A binder for this site has to cover exposed hydrophobic side chains while also accommodating the aspartates and histidines scattered among them, since polar groups are costly to bury without a partner. The site is made of strands and loops on an Immunity protein 40 domain-containing protein from Rhizobium smilacinae. Nothing here rests on binding measurements; all structures and effects are predicted.

Target sequence: MMRQRLLRDSKMIIAWSAEIDAILSIGRPLFPEHRNWALSRPEALSALAELRKRGIGVLGGDLLVFQSGRFEHTYDNWHCDPVEHERNDVFVNRSINAAIGYVEAYPEGESPPFFVIVPLRTPCA

Starting binder, a 93-residue minibinder: MEKLVEITLKVGGEEEVEYIIFLPSEFYAVLNEVKEEVLELIKKYGKPVEIEFKGLGESYSKFVKSEKEVDKFIKELREFFTEKIKELKKKAQ

The two are predicted to dock like this:
Amino acid sequence: MMRQRLLRDSKMIIAWSAEIDAILSIGRPLFPEHRNWALSRPEALSALAELRKRGIGVLGGDLLVFQSGRFEHTYDNWHCDPVEHERNDVFVNRSINAAIGYVEAYPEGESPPFFVIVPLRTPCA
Amino acid sequence: MEKLVEITLKVGGEEEVEYIIFLPSEFYAVLNEVKEEVLELIKKYGKPVEIEFKGLGESYSKFVKSEKEVDKFIKELREFFTEKIKELKKKAQ
Repeated sequence: MMRQRLLRDSKMIIAWSAEIDAILSIGRPLFPEHRNWALSRPEALSALAELRKRGIGVLGGDLLVFQSGRFEHTYDNWHCDPVEHERNDVFVNRSINAAIGYVEAYPEGESPPFFVIVPLRTPCA
Repeated sequence: MEKLVEITLKVGGEEEVEYIIFLPSEFYAVLNEVKEEVLELIKKYGKPVEIEFKGLGESYSKFVKSEKEVDKFIKELREFFTEKIKELKKKAQ
């Protein structure tokens, strides 16, 4: 997520970097503003592998389903916070493993699962 | 997809920063940024910061002026949000 702040306009639209956008945009866009993407299970696993390769950790993610022409909340989610004094490379490995575990373990339901990934924008160390 | 939660940081009654959250996992990520931004605002203005939470049928705010107060309120928001998301998850099943 990227924060933007203007002197007279304090609204922030959280967005990623170009590098992160390139990784996540293999999925379906969720919002007109292109804030994030819904990823199928194979797409999510592919994105997580690339995030690990780039040294980008993951703070969490969400599970959505596609129904009636739109993505719907399941409110199922996970999060993974850096711990105090954690080196970035340690957090990357830990958080990507947690994300892969969640994505791989999520059961197939009546509708196929879609995943949203929330990466860490700023390295923790 | 509809906005889930909005967090607003105010100093002296003026809005400084607004965070718009659409997804549950975004909330936890935003709380880390909220702490850093609040501490910067306290240092910059030398005044308490109002942290305002709106969403999930609630409106709640608190003035904070130290790191301890920020940590306490962020913990309260995290707990509240987590409980509300669990309730919504059950209803969606």

The binder meets the target with its second strand, two helices and nearby loops. The starting sequence is our first lead, and each design modifies the current lead.

The S25H variant is predicted to bind more weakly than the current lead. Binder S25, early in the first helix, lies against target G60, G61 and V118 and hydrogen-bonds to target D62 through both backbone and side chain. Histidine keeps the backbone bond and reaches the backbones of target L59 and W78, but its neighbors L23 and P24 lose contacts. The ring may be too bulky to sit so close to the strand.

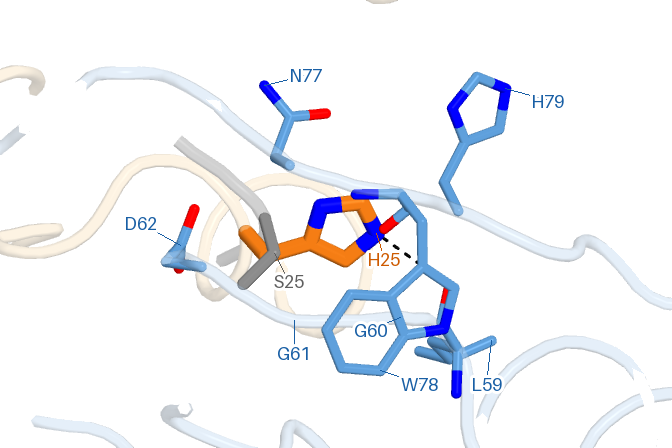
S25H beside target G60, G61, D62 and W78, with the old side chain gray, the new one orange and target residues blue. Each close-up shows one of several predicted models, with close polar atoms joined by dashes; only those that persist from model to model count as bonds in the text.

The P24H variant looks, in the prediction, like a far worse binder. Binder P24 begins the first helix and rests on target N77. Histidine instead bonds to target D62 and touches target Y75, while binder M1 loses target F71. The new bonds do not compensate, perhaps because proline's rigidity helps shape this turn.

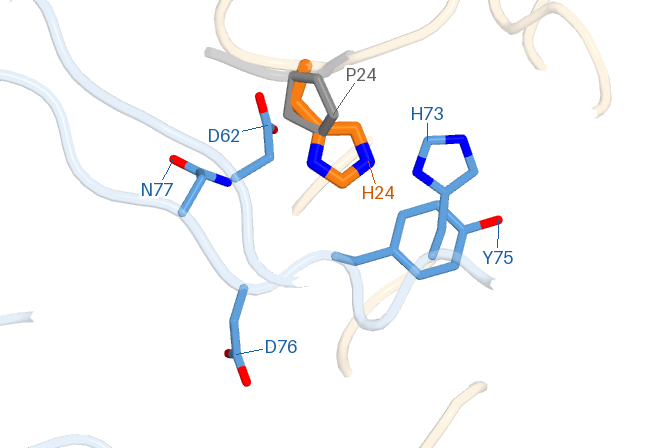
P24H near target D62, Y75 and N77.

Under V17L, predicted affinity hardly moves. Valine, on the binder's second strand, contacts target M12, whereas leucine only grazes target Q4 and M12. That hydrophobic contact seems to matter little.

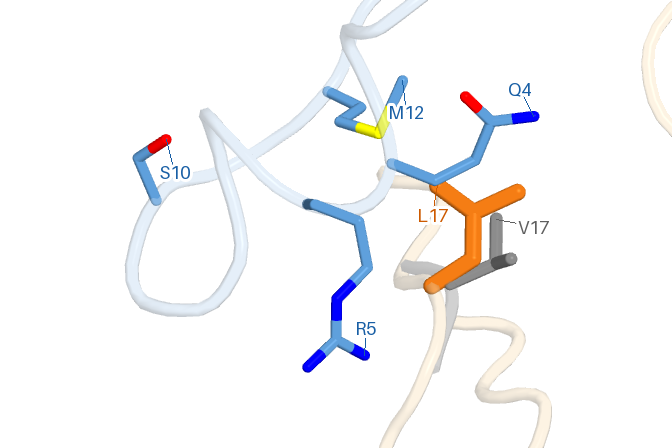
V17L near target Q4 and M12.

With E15Q/V17I/S25G, modelled binding stays put. On the binder's strand, Q15 brushes target R8 and S10, and I17 meets target R5. Glycine at 25 gives up serine's surface contacts and side-chain bond but keeps the backbone bond to target D62. The hydroxyl may therefore be dispensable, although the other changes could mask a loss.

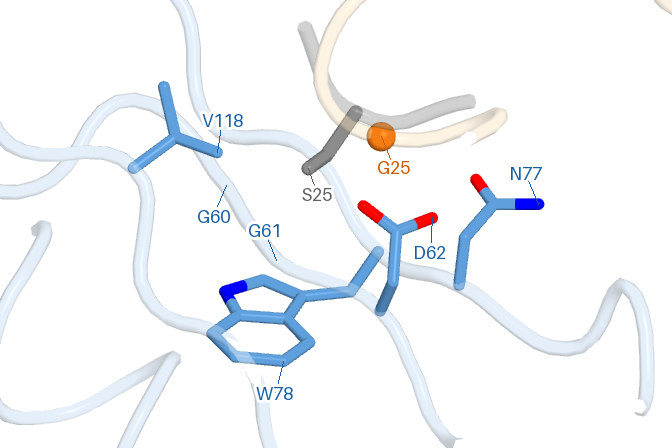
S25G near target G60, G61 and D62.

Probably, L23M leaves the binder holding the target more tightly, as modelled. In the loop before the first helix, leucine contacts target D62, L64 and V116. Methionine keeps V116 and reaches target F31 and H73, though binder E33 loses its salt bridge to target R3. A flexible, unbranched chain plausibly fits this largely hydrophobic hollow better. This design becomes the current lead.

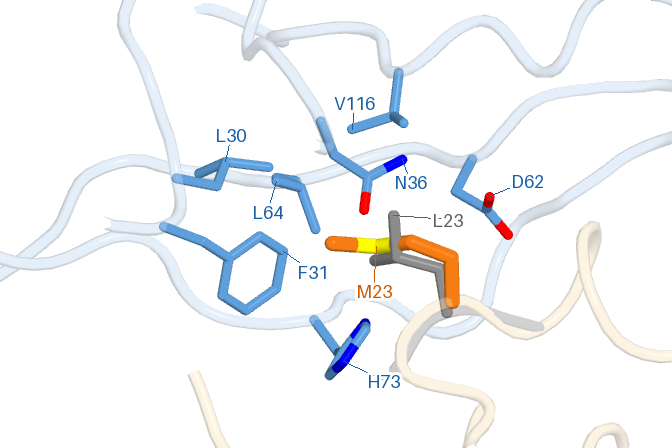
L23M among target F31, L64, H73 and V116.

It seems that the E36P variant, as computed, binds more strongly than the current lead. The glutamate, in the binder's first helix, only skims target R3, and proline has no lasting contact. Elsewhere on that helix, A29 now meets target L59 and N32 bonds to target D81, suggesting that proline acts indirectly by adjusting the helix. E36P is carried forward.

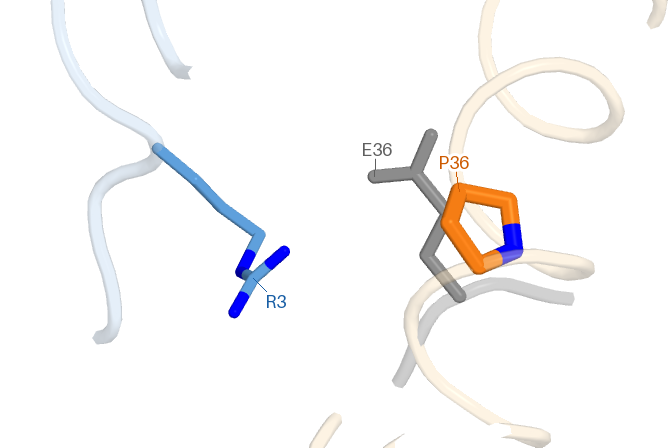
E36P near target R3.

The S25P variant is expected to bind much more weakly. Proline still covers target G60 and G61, but it has neither an amide hydrogen nor a hydroxyl, and both bonds to target D62 disappear. So do the recent contacts of binder A29 and N32. Since the glycine design holds its ground, the backbone bond is probably the more serious loss.

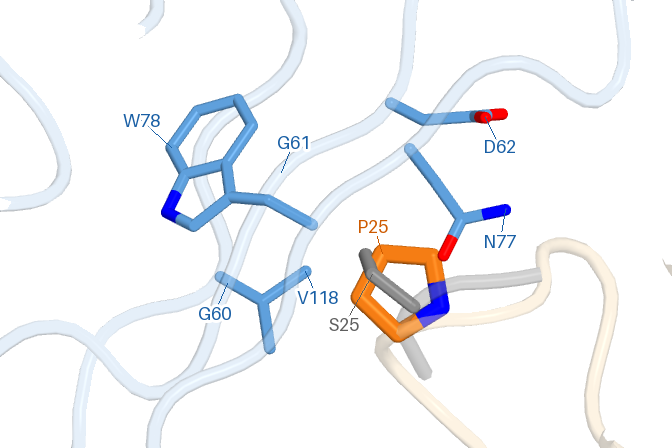
S25P near target G60, G61 and D62.

The Y28N/A29R/I85L variant looks like a far worse binder in the model. In the binder's first helix, N28 loses tyrosine's contact with target H79, while R29 still touches target L59. In the second, L85 stays on target Y75. The binder also settles differently, and its residues 23 to 25 each lose a contact. Losing the aromatic ring is a plausible cause, but we cannot separate the three changes.

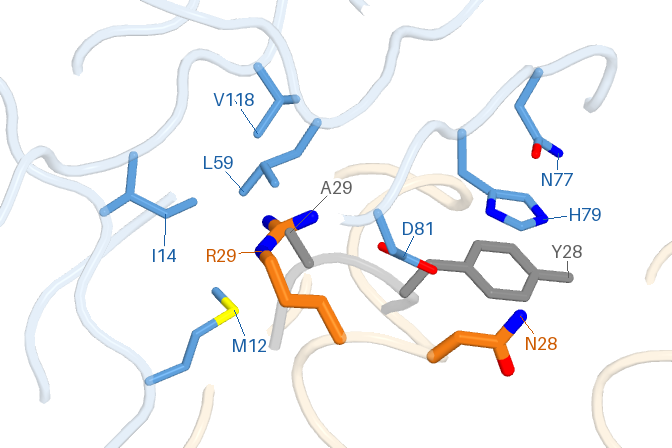
A29R and Y28N near target L59, H79 and D81.

Under E18T, computed affinity is essentially unchanged. The glutamate in the current lead makes only glancing contact with target K11 and M12. Threonine, which suits strands, pairs its backbone with target S10 and M12, and binder I20 joins the pairing. Even so, these extra bonds bring no clear benefit.

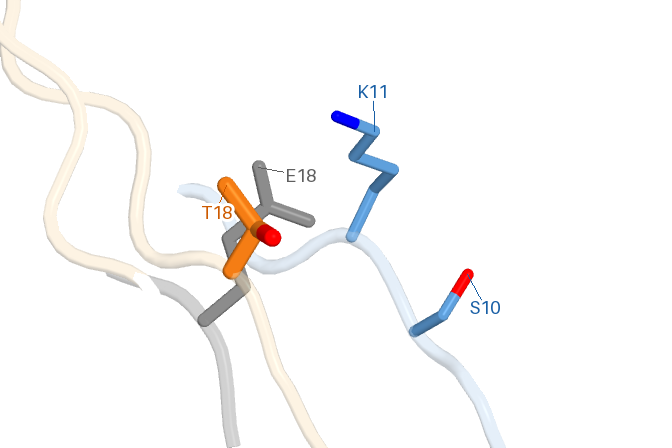
E18T beside target S10 and K11.

With V17Y/F22W/K89S, predicted binding stays level. Binder Y17 reaches target R3. In the loop, W22 trades phenylalanine's contacts with target F31 and R35, and its backbone bond to target H73, for contacts with target E33 and H34. In the second helix, S89 replaces a salt bridge to target D76 with a hydrogen bond. The binder repositions, and gains and losses may cancel.

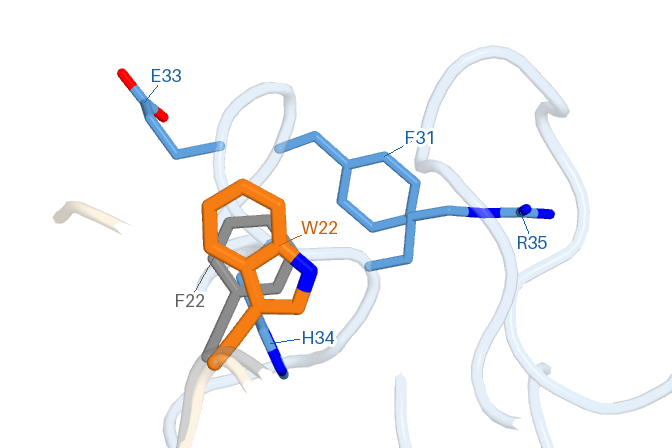
F22W near target F31, E33, H34 and R35.

Probably, S25E/Y28I/K89Q leaves the binder gripping less tightly, by prediction. Binder E25 keeps the backbone bond to target D62, but loses the side-chain bond and brings a larger, acidic group near that aspartate. Binder I28 loses target H79, and Q89 holds target D76 by a hydrogen bond in place of a salt bridge. Any of these could contribute, though the result echoes the earlier designs that enlarge residue 25 or remove Y28.

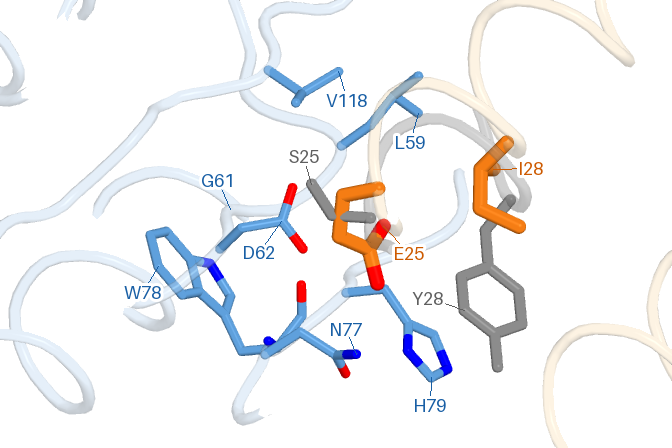
S25E and Y28I near target D62, N77 and H79.

It seems that the G12N/E15N/I20P variant, as modelled, binds more strongly. Binder positions 12, in a loop, and 15, on the second strand, have no persistent target contact before or after. Farther along that strand, proline removes I20's backbone bond to target R35. The binder then sits differently: its M1 and F22 leave target F31 and meet target E72 and E33, respectively, while its M23 gains target H34. The benefit may come from this reseating, but no single change can take the credit. All three enter the current lead.

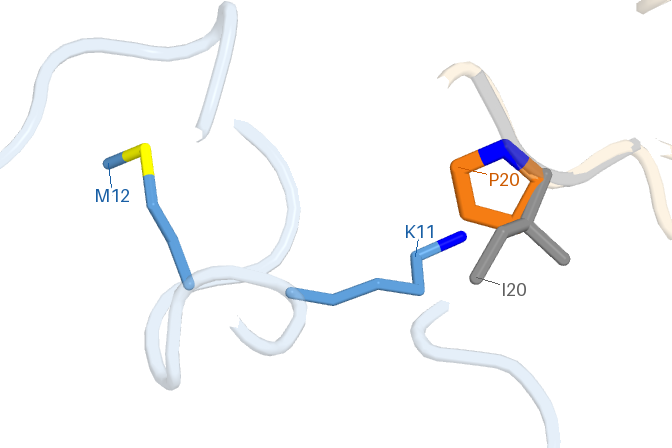
I20P near target K11 and M12.

The A92V variant is expected to bind on par with the current lead. Alanine, at the end of the binder's second helix, already touches target Y75, and valine adds target T74. There appears to be room at this edge, but little reward for filling it.

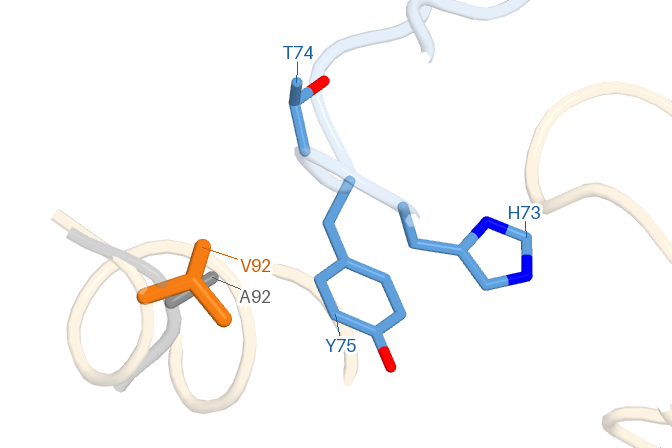
A92V near target T74 and Y75.

The L4F variant looks like a worse binder by computation. Leucine, on the binder's first strand, lies against target H73, whereas phenylalanine meets target Y75. Binder M1, F22 and M23 return to target F31 and give up target E72, E33 and H34. The larger ring may be undoing the recent reseating.

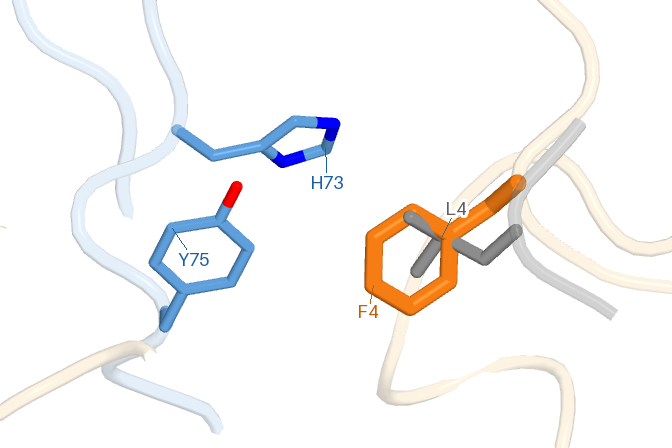
L4F near target H73 and Y75.

Under I85Y, predicted affinity does not appreciably move. Isoleucine, in the binder's second helix, rests on target Y75. Tyrosine only brushes target Y75 and N77, and binder A92 loses its contact with Y75. The contacts do not explain why this looser fit is tolerated.

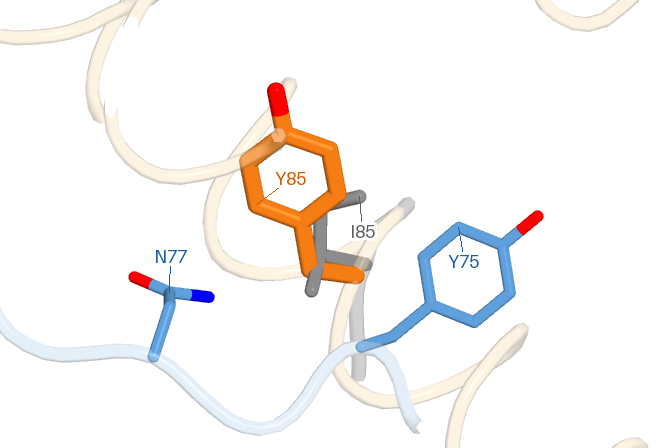
I85Y near target Y75 and N77.

With E26R, modelled binding goes down sharply. Binder E26, in the first helix, hydrogen-bonds to target H34. Arginine loses that bond and merely grazes target D62 and V118, while binder F22 and P24 lose target E33 and Y75, respectively. The histidine likely needs an acceptor here, a role arginine cannot fill.

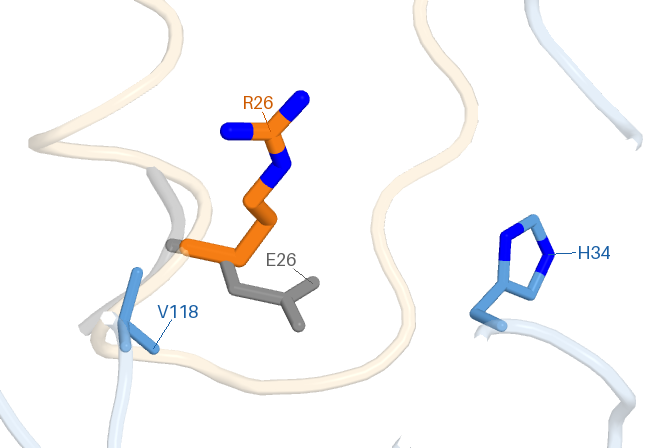
E26R near target H34 and V118.

The best design overall carries G12N/E15N/I20P/L23M/E36P. It is predicted to bind far better than the starting binder, and its interface is modelled with confidence.

Final sequence: MEKLVEITLKVNGENEVEYPIFMPSEFYAVLNEVKPEVLELIKKYGKPVEIEFKGLGESYSKFVKSEKEVDKFIKELREFFTEKIKELKKKAQ

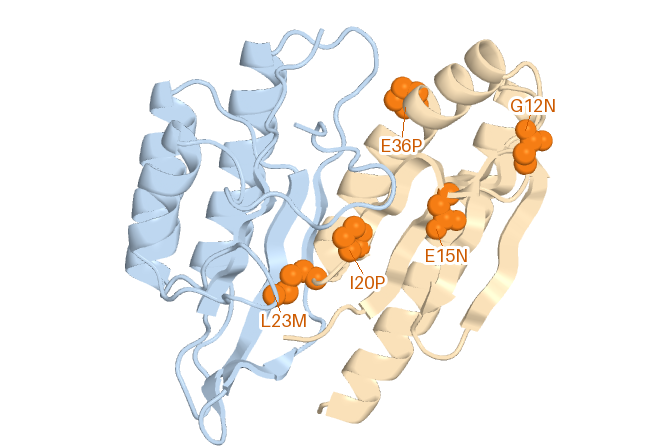
The final complex, with the target pale blue, the binder pale orange and side chains that differ from the start as orange spheres.

The predictions favor an interface centered on binder residues 22 to 28. They favor flexible, hydrophobic methionine at 23, against target L64, H73 and V116, and proline at 24. Position 25 appears to need a small residue whose backbone can donate a hydrogen bond to target D62, and 26 an acceptor such as glutamate for target H34. Tyrosine at 28, on target H79, is worth keeping, although it is only ever replaced alongside other changes.

Around this center, the predictions favor leucine at binder position 4, proline at 36 and the combined changes at 12, 15 and 20. The second helix covers target Y75 with hydrophobic residues and forms salt bridges to target D76 and D81; its positions 85 and 92 tolerate substitution, as do 17 and 18 on the strand. The changes to avoid, on these predictions, are bulk or proline at 25, histidine at 24, arginine at 26 and phenylalanine at 4.